Researcher: The target is a DUF3107 domain-containing protein, with this sequence: MDVKIGVTDSNRELVVSSASQPDEIEALVAKSLEDPKGTLTLVDDKGRRVIVPSARIAYVEIAPSDTRRVGFAVTA

The starting binder is a nanobody, numbered sequentially along the chain rather than by an antibody scheme: EVQLVESGGGLVQPGGSLTLSCAASGFPVGSYTMAWYRQAPGKKRELVAGIFPSGIALYMDSVKGRFTISRDNAKNSVYLQMNSLRAEDTAVYYCATSPNVAIYLYEPENMLWGQGTLVTVSS

Co-folded model of the target and the binder:
């Protein structure tokens, strides 16, 4: 599954391919965002650590890496 | 029709409480990240609290311990219980969701928004 992290004051999006279950990632994100002095630390599928200061996180998006869009449509 | 409708805003004294409600139609609230945002005059719309499909909730530091987000899947609704209100909590509060399991701290892209409900905390 892919975890996409937007960083404040940057046009770069970090993408982490994680083997963790979605609810495990949700818990890590919640803990990180609740601590403005902390970090979000994710481990990718090669064992690399991706560390983002909580204060630099603009958004986190959790999606399966091969997902079809299954959400709702935004209509005008 | 996909829609979010907020209610429960009003005028309240400091230290008081309010419960905001967000009724969703056209999609199940349990399948998406649901969140409350607020916008004070002259400020960016900012995240207050969110609830993931798993039921895991998160709270920004400014409201942690005072606000509680909850979800009732049978009523297809999300709630924000606001306790110990302060003047700085004065804002228009918005219920929001996105088509992915996502949480956004500021002015998010491609969100479904409600119309907003005004909360004024004043003596």
């Amino acid at each position: 599954m892919d975890v996409k992290i937007g960083v404040t004051d940057s046009n770069r999006e970090l993408v982490v391919s994680s083997a963790s279950q979605p609810d495990e990632i949700e818990a890590l994100v919640a803990k990180s965002l609740e601590d403005p002095k902390g970090t979000l630390t994710l481990v990718d599928d090669k064992g690399r650590r991706v560390i983002v200061p909580s204060a630099r996180i603009a958004y986190v998006e959790i999606a399966p890496s091969d997902t079809r869009r299954v959400g709702f449509a935004v209509t005008a | 029709e996909v829609q979010l409708v907020e209610s429960g805003g009003g005028l309240v004294q400091p230290g008081g409480s309010l419960t905001l409600s967000c009724a969703a139609s056209g999609f199940p609230v349990g399948s998406y990240t649901m969140a409350w945002y607020r916008q004070a005059p002259g400020k960016k719309r900012e995240l207050v609290a969110g609830i993931f499909p798993s039921g895991i909730a998160l709270y920004m530091d400014s409201v942690k311990g005072r606000f509680t987000i909850s979800r009732d899947n049978a009523k297809n609704s999300v709630y924000l219980q606001m306790n110990s209100l302060r003047a700085e909590d004065t804002a228009v509060y918005y219920c929001a969701t996105s088509p992915n399991v996502a949480i956004y701290l500021y002015e998010p892209e491609n969100m479904l928004w409600g119309q907003g409900t005004l909360v004024t905390v004043s003596s």

Where do the two meet?

Modeller: The binder's CDR2 lies against a target helix carrying D23, E26, A27, A30 and E34, and its framework residue K64 forms a salt bridge with that last glutamate. CDR3 runs beside the target strand from A58 to I62, pairing with it through backbone hydrogen bonds, and also reaches F72 in a target loop. All structures and outcomes here are computed predictions, not laboratory measurements.

Researcher: What does P28W/A102V do to the starting binder?

Modeller: It ranks higher and becomes the current lead. In CDR3, alanine 102 touches only target E61, while valine reaches target Y59 as well. The pose shifts, adding a contact between binder F52 and target V29. Position 28 in CDR1 has no consistent contact before or after, so the strand-friendly valine is the likelier contributor, though the swaps are not separated.

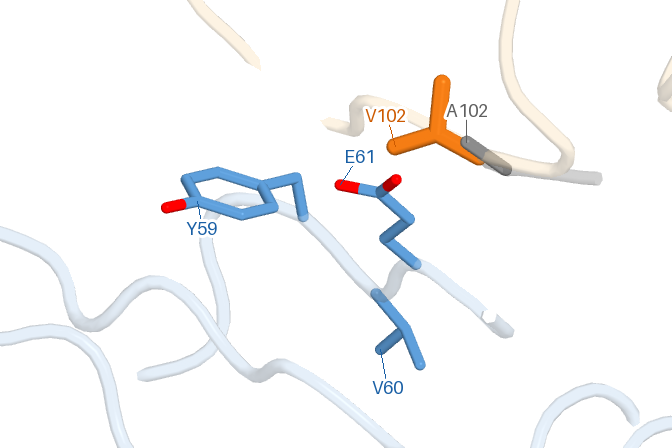
Binder swap A102V beside target Y59, V60 and E61, with the old side chain gray, the new one orange and target residues blue. Only one of the repeated predictions is pictured each time, with dashes for its possible hydrogen bonds; the text goes by what most predictions agree on, which may be fewer bonds.

Researcher: How does F52Y/L112S compare with that lead?

Modeller: It is far less likely to bind, by the model. In the lead, F52 of CDR2 rests against target E26 and V29, and L112 of CDR3 grazes target V74. The candidate cannot be placed reliably. The added hydroxyl may fit poorly against the helix, but losing the hydrophobic leucine could also matter.

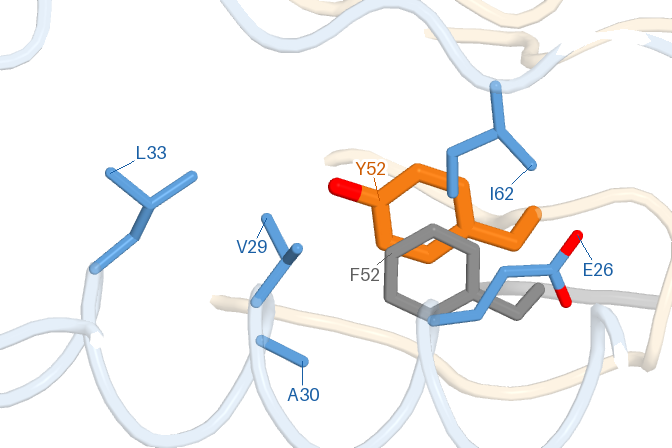
Binder swap F52Y with target E26, V29, A30 and L33.

Researcher: And Y104H/Y106F, both in CDR3?

Modeller: That pair is expected to reduce affinity. Histidine 104 keeps the tyrosine's contact with target Y59, but phenylalanine 106 only brushes target A58, where tyrosine sits snugly. Binder F52 also loses target V29, and binder V102 loses target Y59. Trimming these two rings may loosen the fit beyond the strand itself.

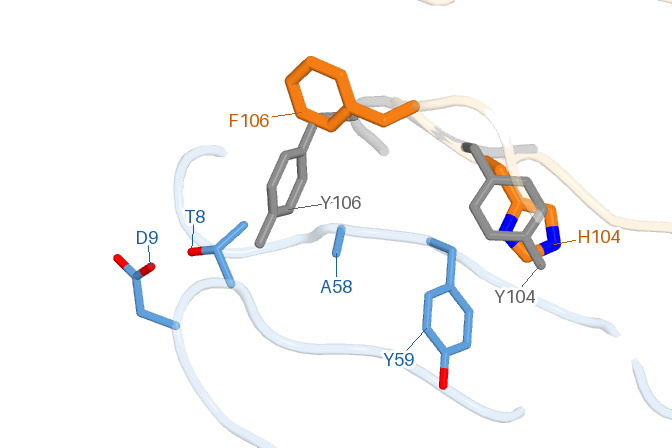
Binder swaps Y104H/Y106F with target T8, D9, A58 and Y59.

Researcher: What about F27Y/Y32N in CDR1?

Modeller: The candidate ranks lower. In the lead, binder F27 and Y32 both lie against target F72, and Y32 also meets target V70. Neither replacement holds a lasting contact, and the pose moves. This suggests that the target loop favors the existing aromatic cluster over a more polar one.

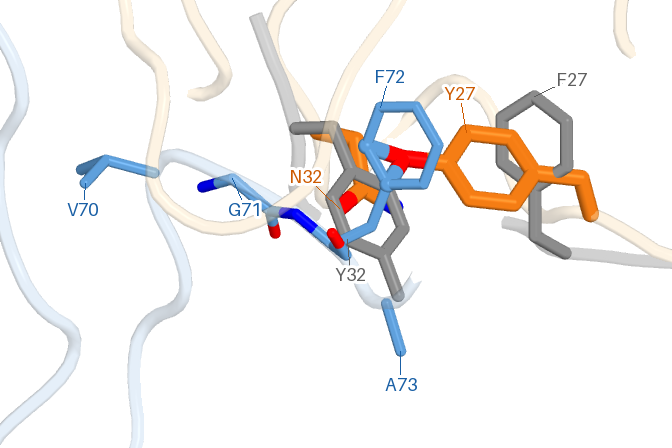
Binder swaps F27Y/Y32N with target V70, G71, F72 and A73.

Researcher: How does P99I/V102W fare?

Modeller: Binding is less likely, by the model. Binder P99 contacts target F72 and V74, whereas isoleucine finds no stable partner. Tryptophan 102 only skims target V60 and E61, giving up valine's closer fit against target Y59 and E61. The pose shifts and binder V101 loses its backbone hydrogen bond to target I62, so the added bulk may disturb strand pairing.

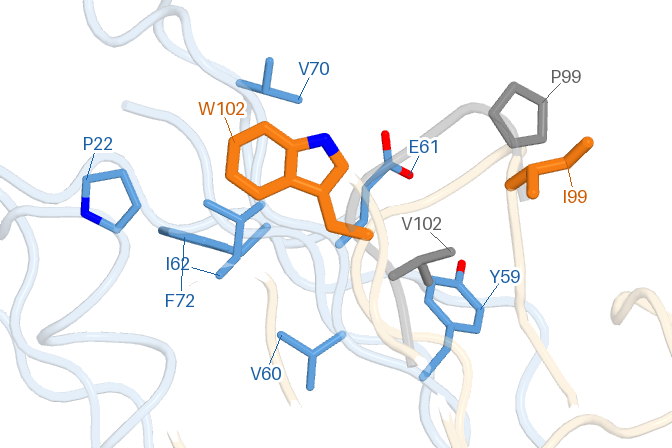
Binder swaps P99I/V102W with target Y59, V60, E61, I62 and F72.

Researcher: What happens with V101L/L105M?

Modeller: It ranks below the current lead. Both CDR3 positions keep their backbone hydrogen bonds, 101 with target I62 and 105 with target A58, and each gains packing against that same partner. Methionine also retains leucine's contact with target L33. The contacts do not explain the drop.

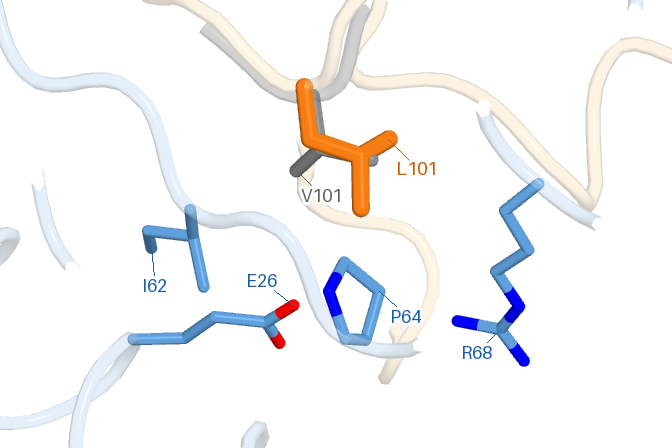
Binder swap V101L with target E26, I62, P64 and R68.

Researcher: And F52L/Y104H?

Modeller: A large reduction in affinity is expected. The lead sets binder F52 against target E26 and V29, and binder Y104 against target Y59. The candidate has no trustworthy placement, so its contacts cannot be read. Shrinking both side chains plausibly weakens the hold on helix and strand together.

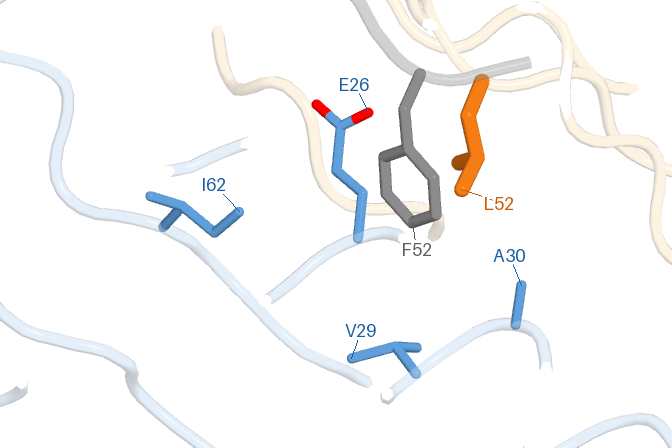
Binder swap F52L with target E26, V29, A30 and I62.

Researcher: What does F52I/I103N give?

Modeller: It ranks far lower, and the model cannot settle on a complex. Isoleucine removes the flat ring that binder F52 presents to the target helix. Binder I103 pairs with target V60 through the backbone. Asparagine could do so in principle, but it is polar and less inclined to form a strand, which may add to the loss.

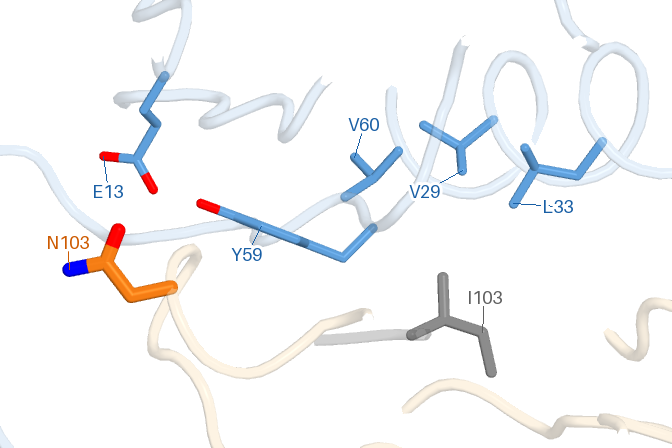
Binder swap I103N, with the variant laid onto the earlier design's pose, near target V29, L33, Y59 and V60.

Researcher: How about F27I/S98Y?

Modeller: By the model, this candidate is much less likely to bind. In the lead, binder F27 leans on target F72, and S98 of CDR3 lightly touches the same ring. No dependable pose emerges after the swaps. Removing one aromatic neighbor and inserting another elsewhere may spoil the fit around that ring.

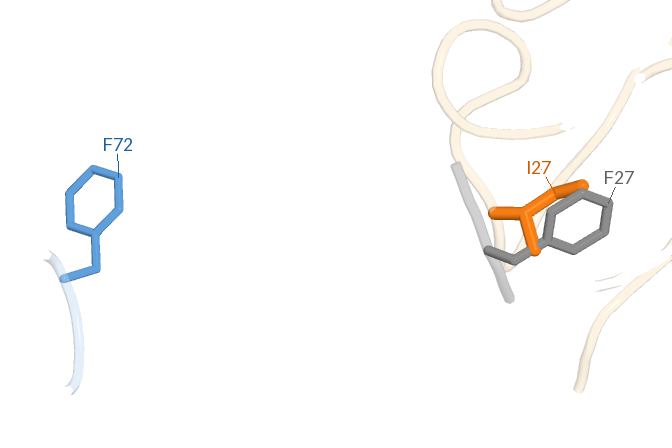
Binder swap F27I with target F72.

Researcher: And P53N/S54Y in CDR2?

Modeller: Affinity is expected to fall sharply. Binder P53 makes only glancing contact with target E26, but binder S54 hydrogen-bonds to that glutamate and sits against target D23. The candidate's position is too uncertain to interpret. Tyrosine may be too large for serine's place, and replacing proline may relax the turn that positions it.

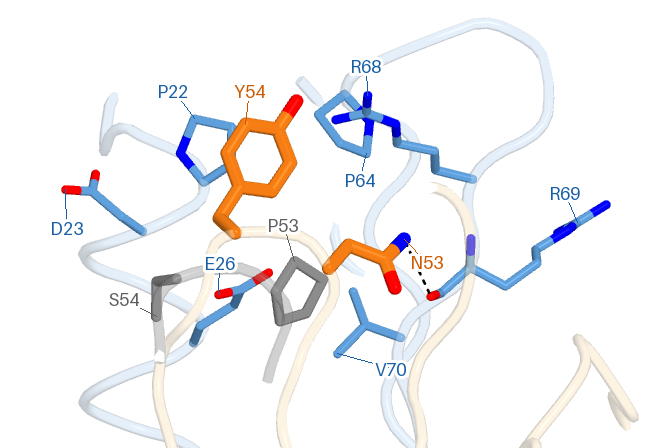
Binder swaps P53N/S54Y with target P22, D23 and E26.

Researcher: What comes of N100R/V102T?

Modeller: It is expected to enhance affinity, and it becomes the current lead. Binder N100 hydrogen-bonds to target E61, while the positively charged arginine makes a salt bridge with it. Threonine 102 gives up valine's contact with target Y59 but keeps target E61, pairs with the backbone of target V60, and both touches target I62 and hydrogen-bonds to its backbone.

Threonine has valine's branched shape plus a hydroxyl, which plausibly suits an exposed strand edge. The target loop gains contacts too: binder Y32 bonds to the backbone of target A73, and binder T97 and P99 meet target F72 and G71, respectively. Neither swap can take the credit alone.

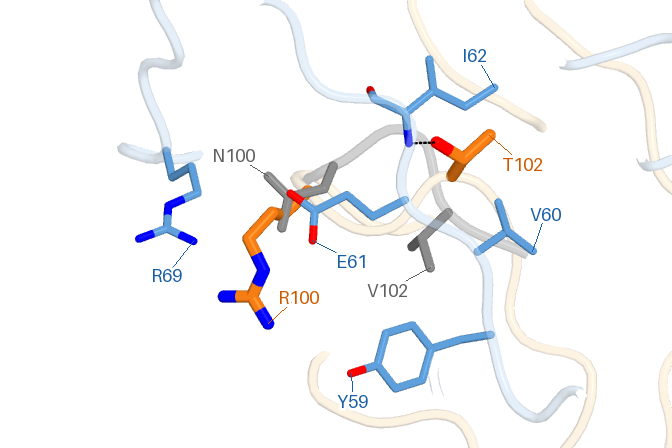
Binder swaps N100R/V102T with target Y59, V60, E61 and I62.

Researcher: From that lead, what does F27L/Y104H do?

Modeller: It ranks lower. Histidine 104 still meets target Y59, but leucine 27 lacks the phenylalanine's contact with target F72. Binder Y32 and T97 let go of that ring too, suggesting that F27 helps organize the cluster, although the histidine may share the cost.

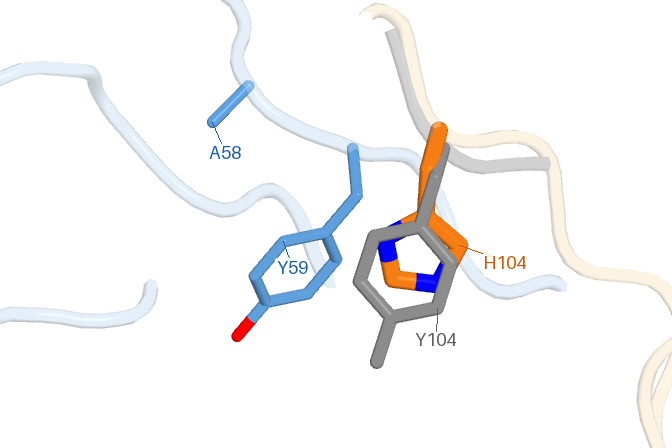
Binder swap Y104H with target A58 and Y59.

Researcher: And F52H/Y59R, in the binder's CDR2?

Modeller: The model makes binding far less likely and offers no reliable arrangement. In the lead, binder F52 covers target E26 and V29, and the binder's own Y59 makes a backbone hydrogen bond to target E34. Histidine is smaller and more polar than phenylalanine. Every replacement of F52 so far accompanies a large drop, pointing to a specific fit, though each comes with another swap.

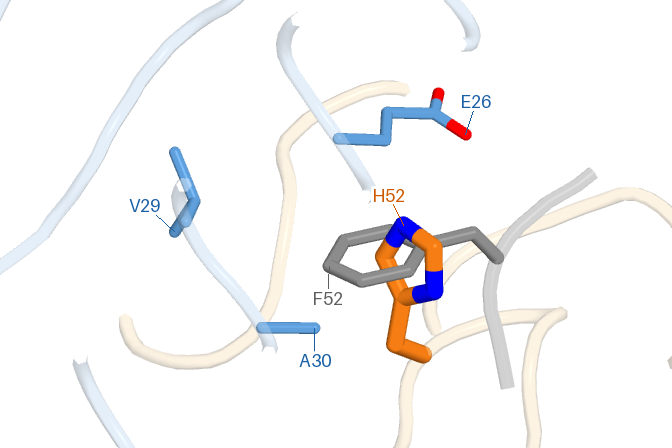
Binder swap F52H with target E26, V29 and A30.

Researcher: Where does G26D/T102Y land?

Modeller: It ranks far below the current lead. G26 in CDR1 grazes target A73 and V74, and aspartate loses even that. Tyrosine 102 keeps none of threonine's contacts with target V60, E61 and I62, and binder F27 and T97 lose target F72. As with tryptophan, a large ring at 102 seems hard to accommodate beside the strand.

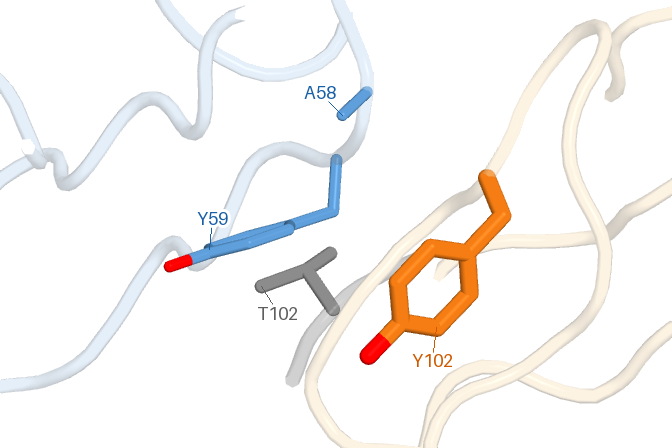
Binder swap T102Y, with the old binder laid onto the new pose, near target A58 and Y59.

Researcher: What about G26D/Y106F?

Modeller: This is expected to reduce affinity greatly. Binder Y106 lies against target T8 and A58 and shares a backbone hydrogen bond with the latter. In the shifted pose, phenylalanine merely brushes target A76, and aspartate 26 again loses glycine's light touch on the loop. Either the tyrosine hydroxyl or glycine's flexibility could be what is missing.

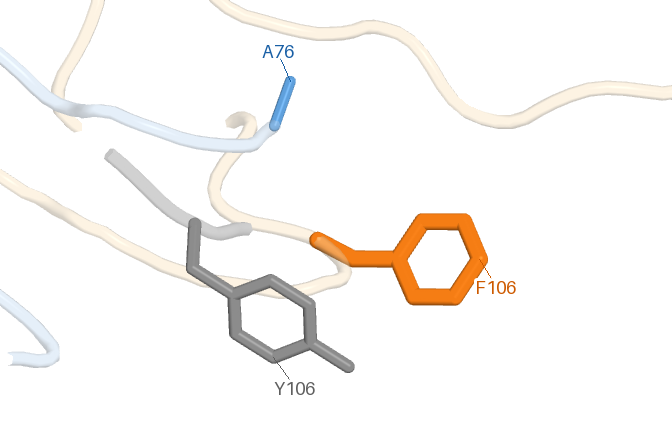
Binder swap Y106F, with the old binder laid onto the new pose, near target A76.

Researcher: And G26K/P99A?

Modeller: It ranks much lower. Lysine 26 loses glycine's faint contact, while alanine 99 only skims target F72 and V74, where proline fits against target G71 and F72. Binder F27 and Y32 both lose that phenylalanine. With either charge at 26 accompanying a drop, the issue may be loop shape, which glycine and proline both influence.

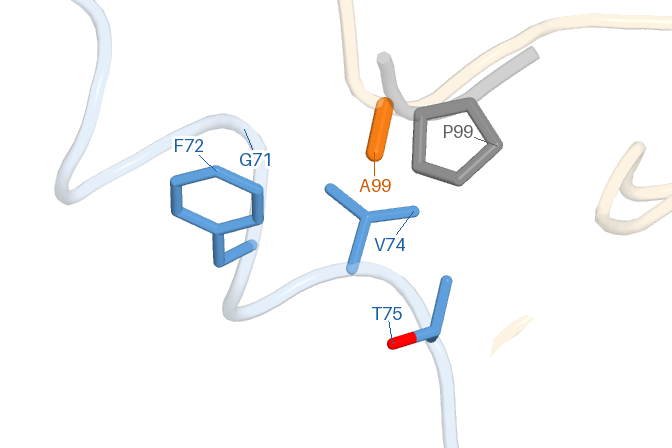
Binder swap P99A with target G71, F72, V74 and T75.

Researcher: How does Y104I/L112I do?

Modeller: It is far less likely to bind, by the model. Isoleucine 104 still contacts target Y59, but isoleucine 112 hardly reaches target F72, against which leucine rests. Binder Y32 and P99 also lose their links to target A73 and G71. Hydrophobicity alone seems insufficient here, though these contact changes only partly explain so large a drop.

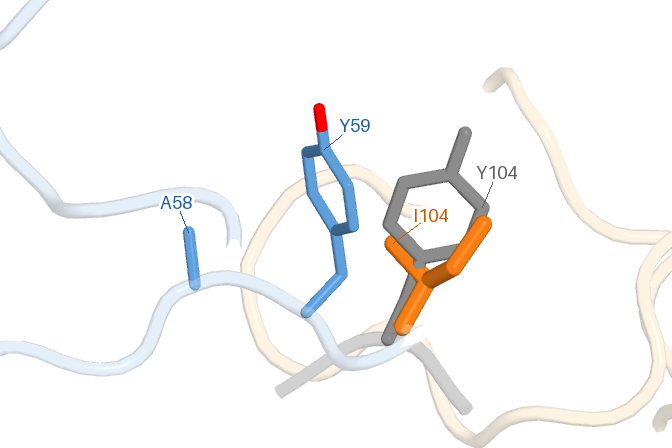
Binder swap Y104I with target A58 and Y59.

Researcher: What does W28P/L105P do?

Modeller: The candidate ranks higher and takes over as the current lead. Position 28 returns to proline, giving up tryptophan's contact with target T75. Leucine 105 touches target L33 and pairs with the backbone of target A58. Proline, which has no backbone NH, loses that bond but nestles against target L33, I57 and A58.

Binder I103 gains target L33, and binder Y106 gains target I57 while losing its backbone bond to target A58. The closer hydrophobic fit may outweigh the lost hydrogen bonds, though the change at 28 could contribute.

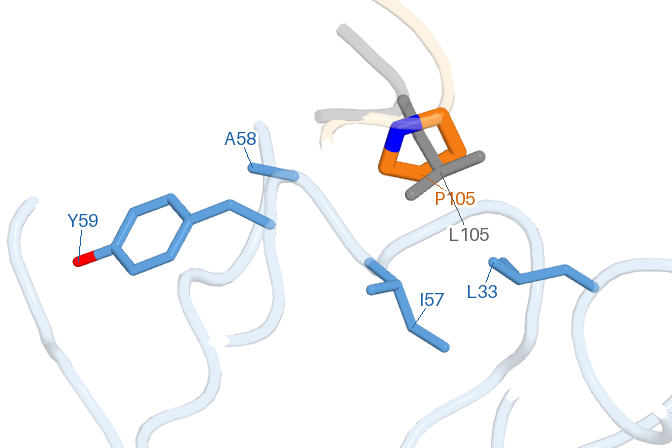
Binder swap L105P with target L33, I57, A58 and Y59.

Researcher: And Y104I/P105F?

Modeller: Affinity is expected to be much reduced. Phenylalanine 105 touches the same target residues as proline, but isoleucine 104 meets target L33 instead of the tyrosine's partner, target Y59. Binder I103 loses target L33, and binder K64 no longer nestles against target E34. The missing ring at 104, crowding at 105, or both may be responsible.

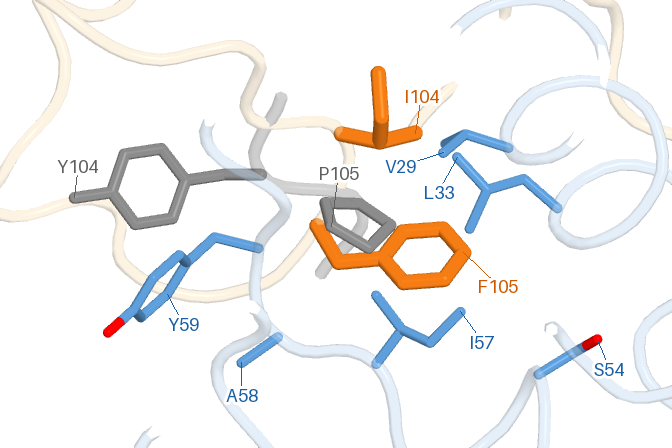
Binder swaps Y104I/P105F with target L33, I57, A58 and Y59.

Researcher: Which design is best overall?

Modeller: It is the lead carrying N100R/A102T/L105P relative to the start, with position 28 back at proline. It ranks far higher than the starting design, and its interface is predicted with confidence: EVQLVESGGGLVQPGGSLTLSCAASGFPVGSYTMAWYRQAPGKKRELVAGIFPSGIALYMDSVKGRFTISRDNAKNSVYLQMNSLRAEDTAVYYCATSPRVTIYPYEPENMLWGQGTLVTVSS

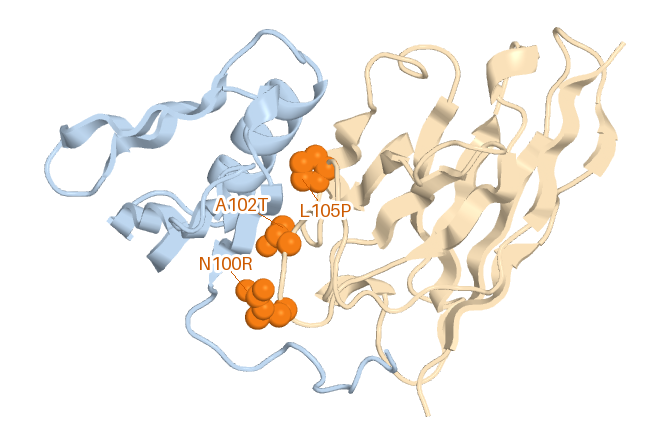
The whole final complex, with the target pale blue, the binder pale orange and side chains that differ from the start as orange spheres.

Researcher: What does this target want from a binder?

Modeller: The predictions favor holding its strand, helix and loop together, though paired swaps make each single-position preference an inference. Along the strand, they favor a positive binder R100 opposite target E61, a small, branched, hydrogen-bonding T102, and an aromatic Y104 against target Y59. Hydrophobic I103 and compact P105 on the binder cover target L33, with binder Y106 beside target I57.

On the helix, they favor phenylalanine at binder 52 and a small polar serine at binder 54 by target E26, with binder K64 retaining its salt bridge to target E34. In the loop, target F72 is best surrounded by the binder's aromatic F27 and Y32 and nonpolar P99 and L112.

The predictions disfavor large rings at binder 54, 98 or 102, charges in place of binder G26, and replacements of binder F27, F52, Y104 or Y106, even chemically similar ones.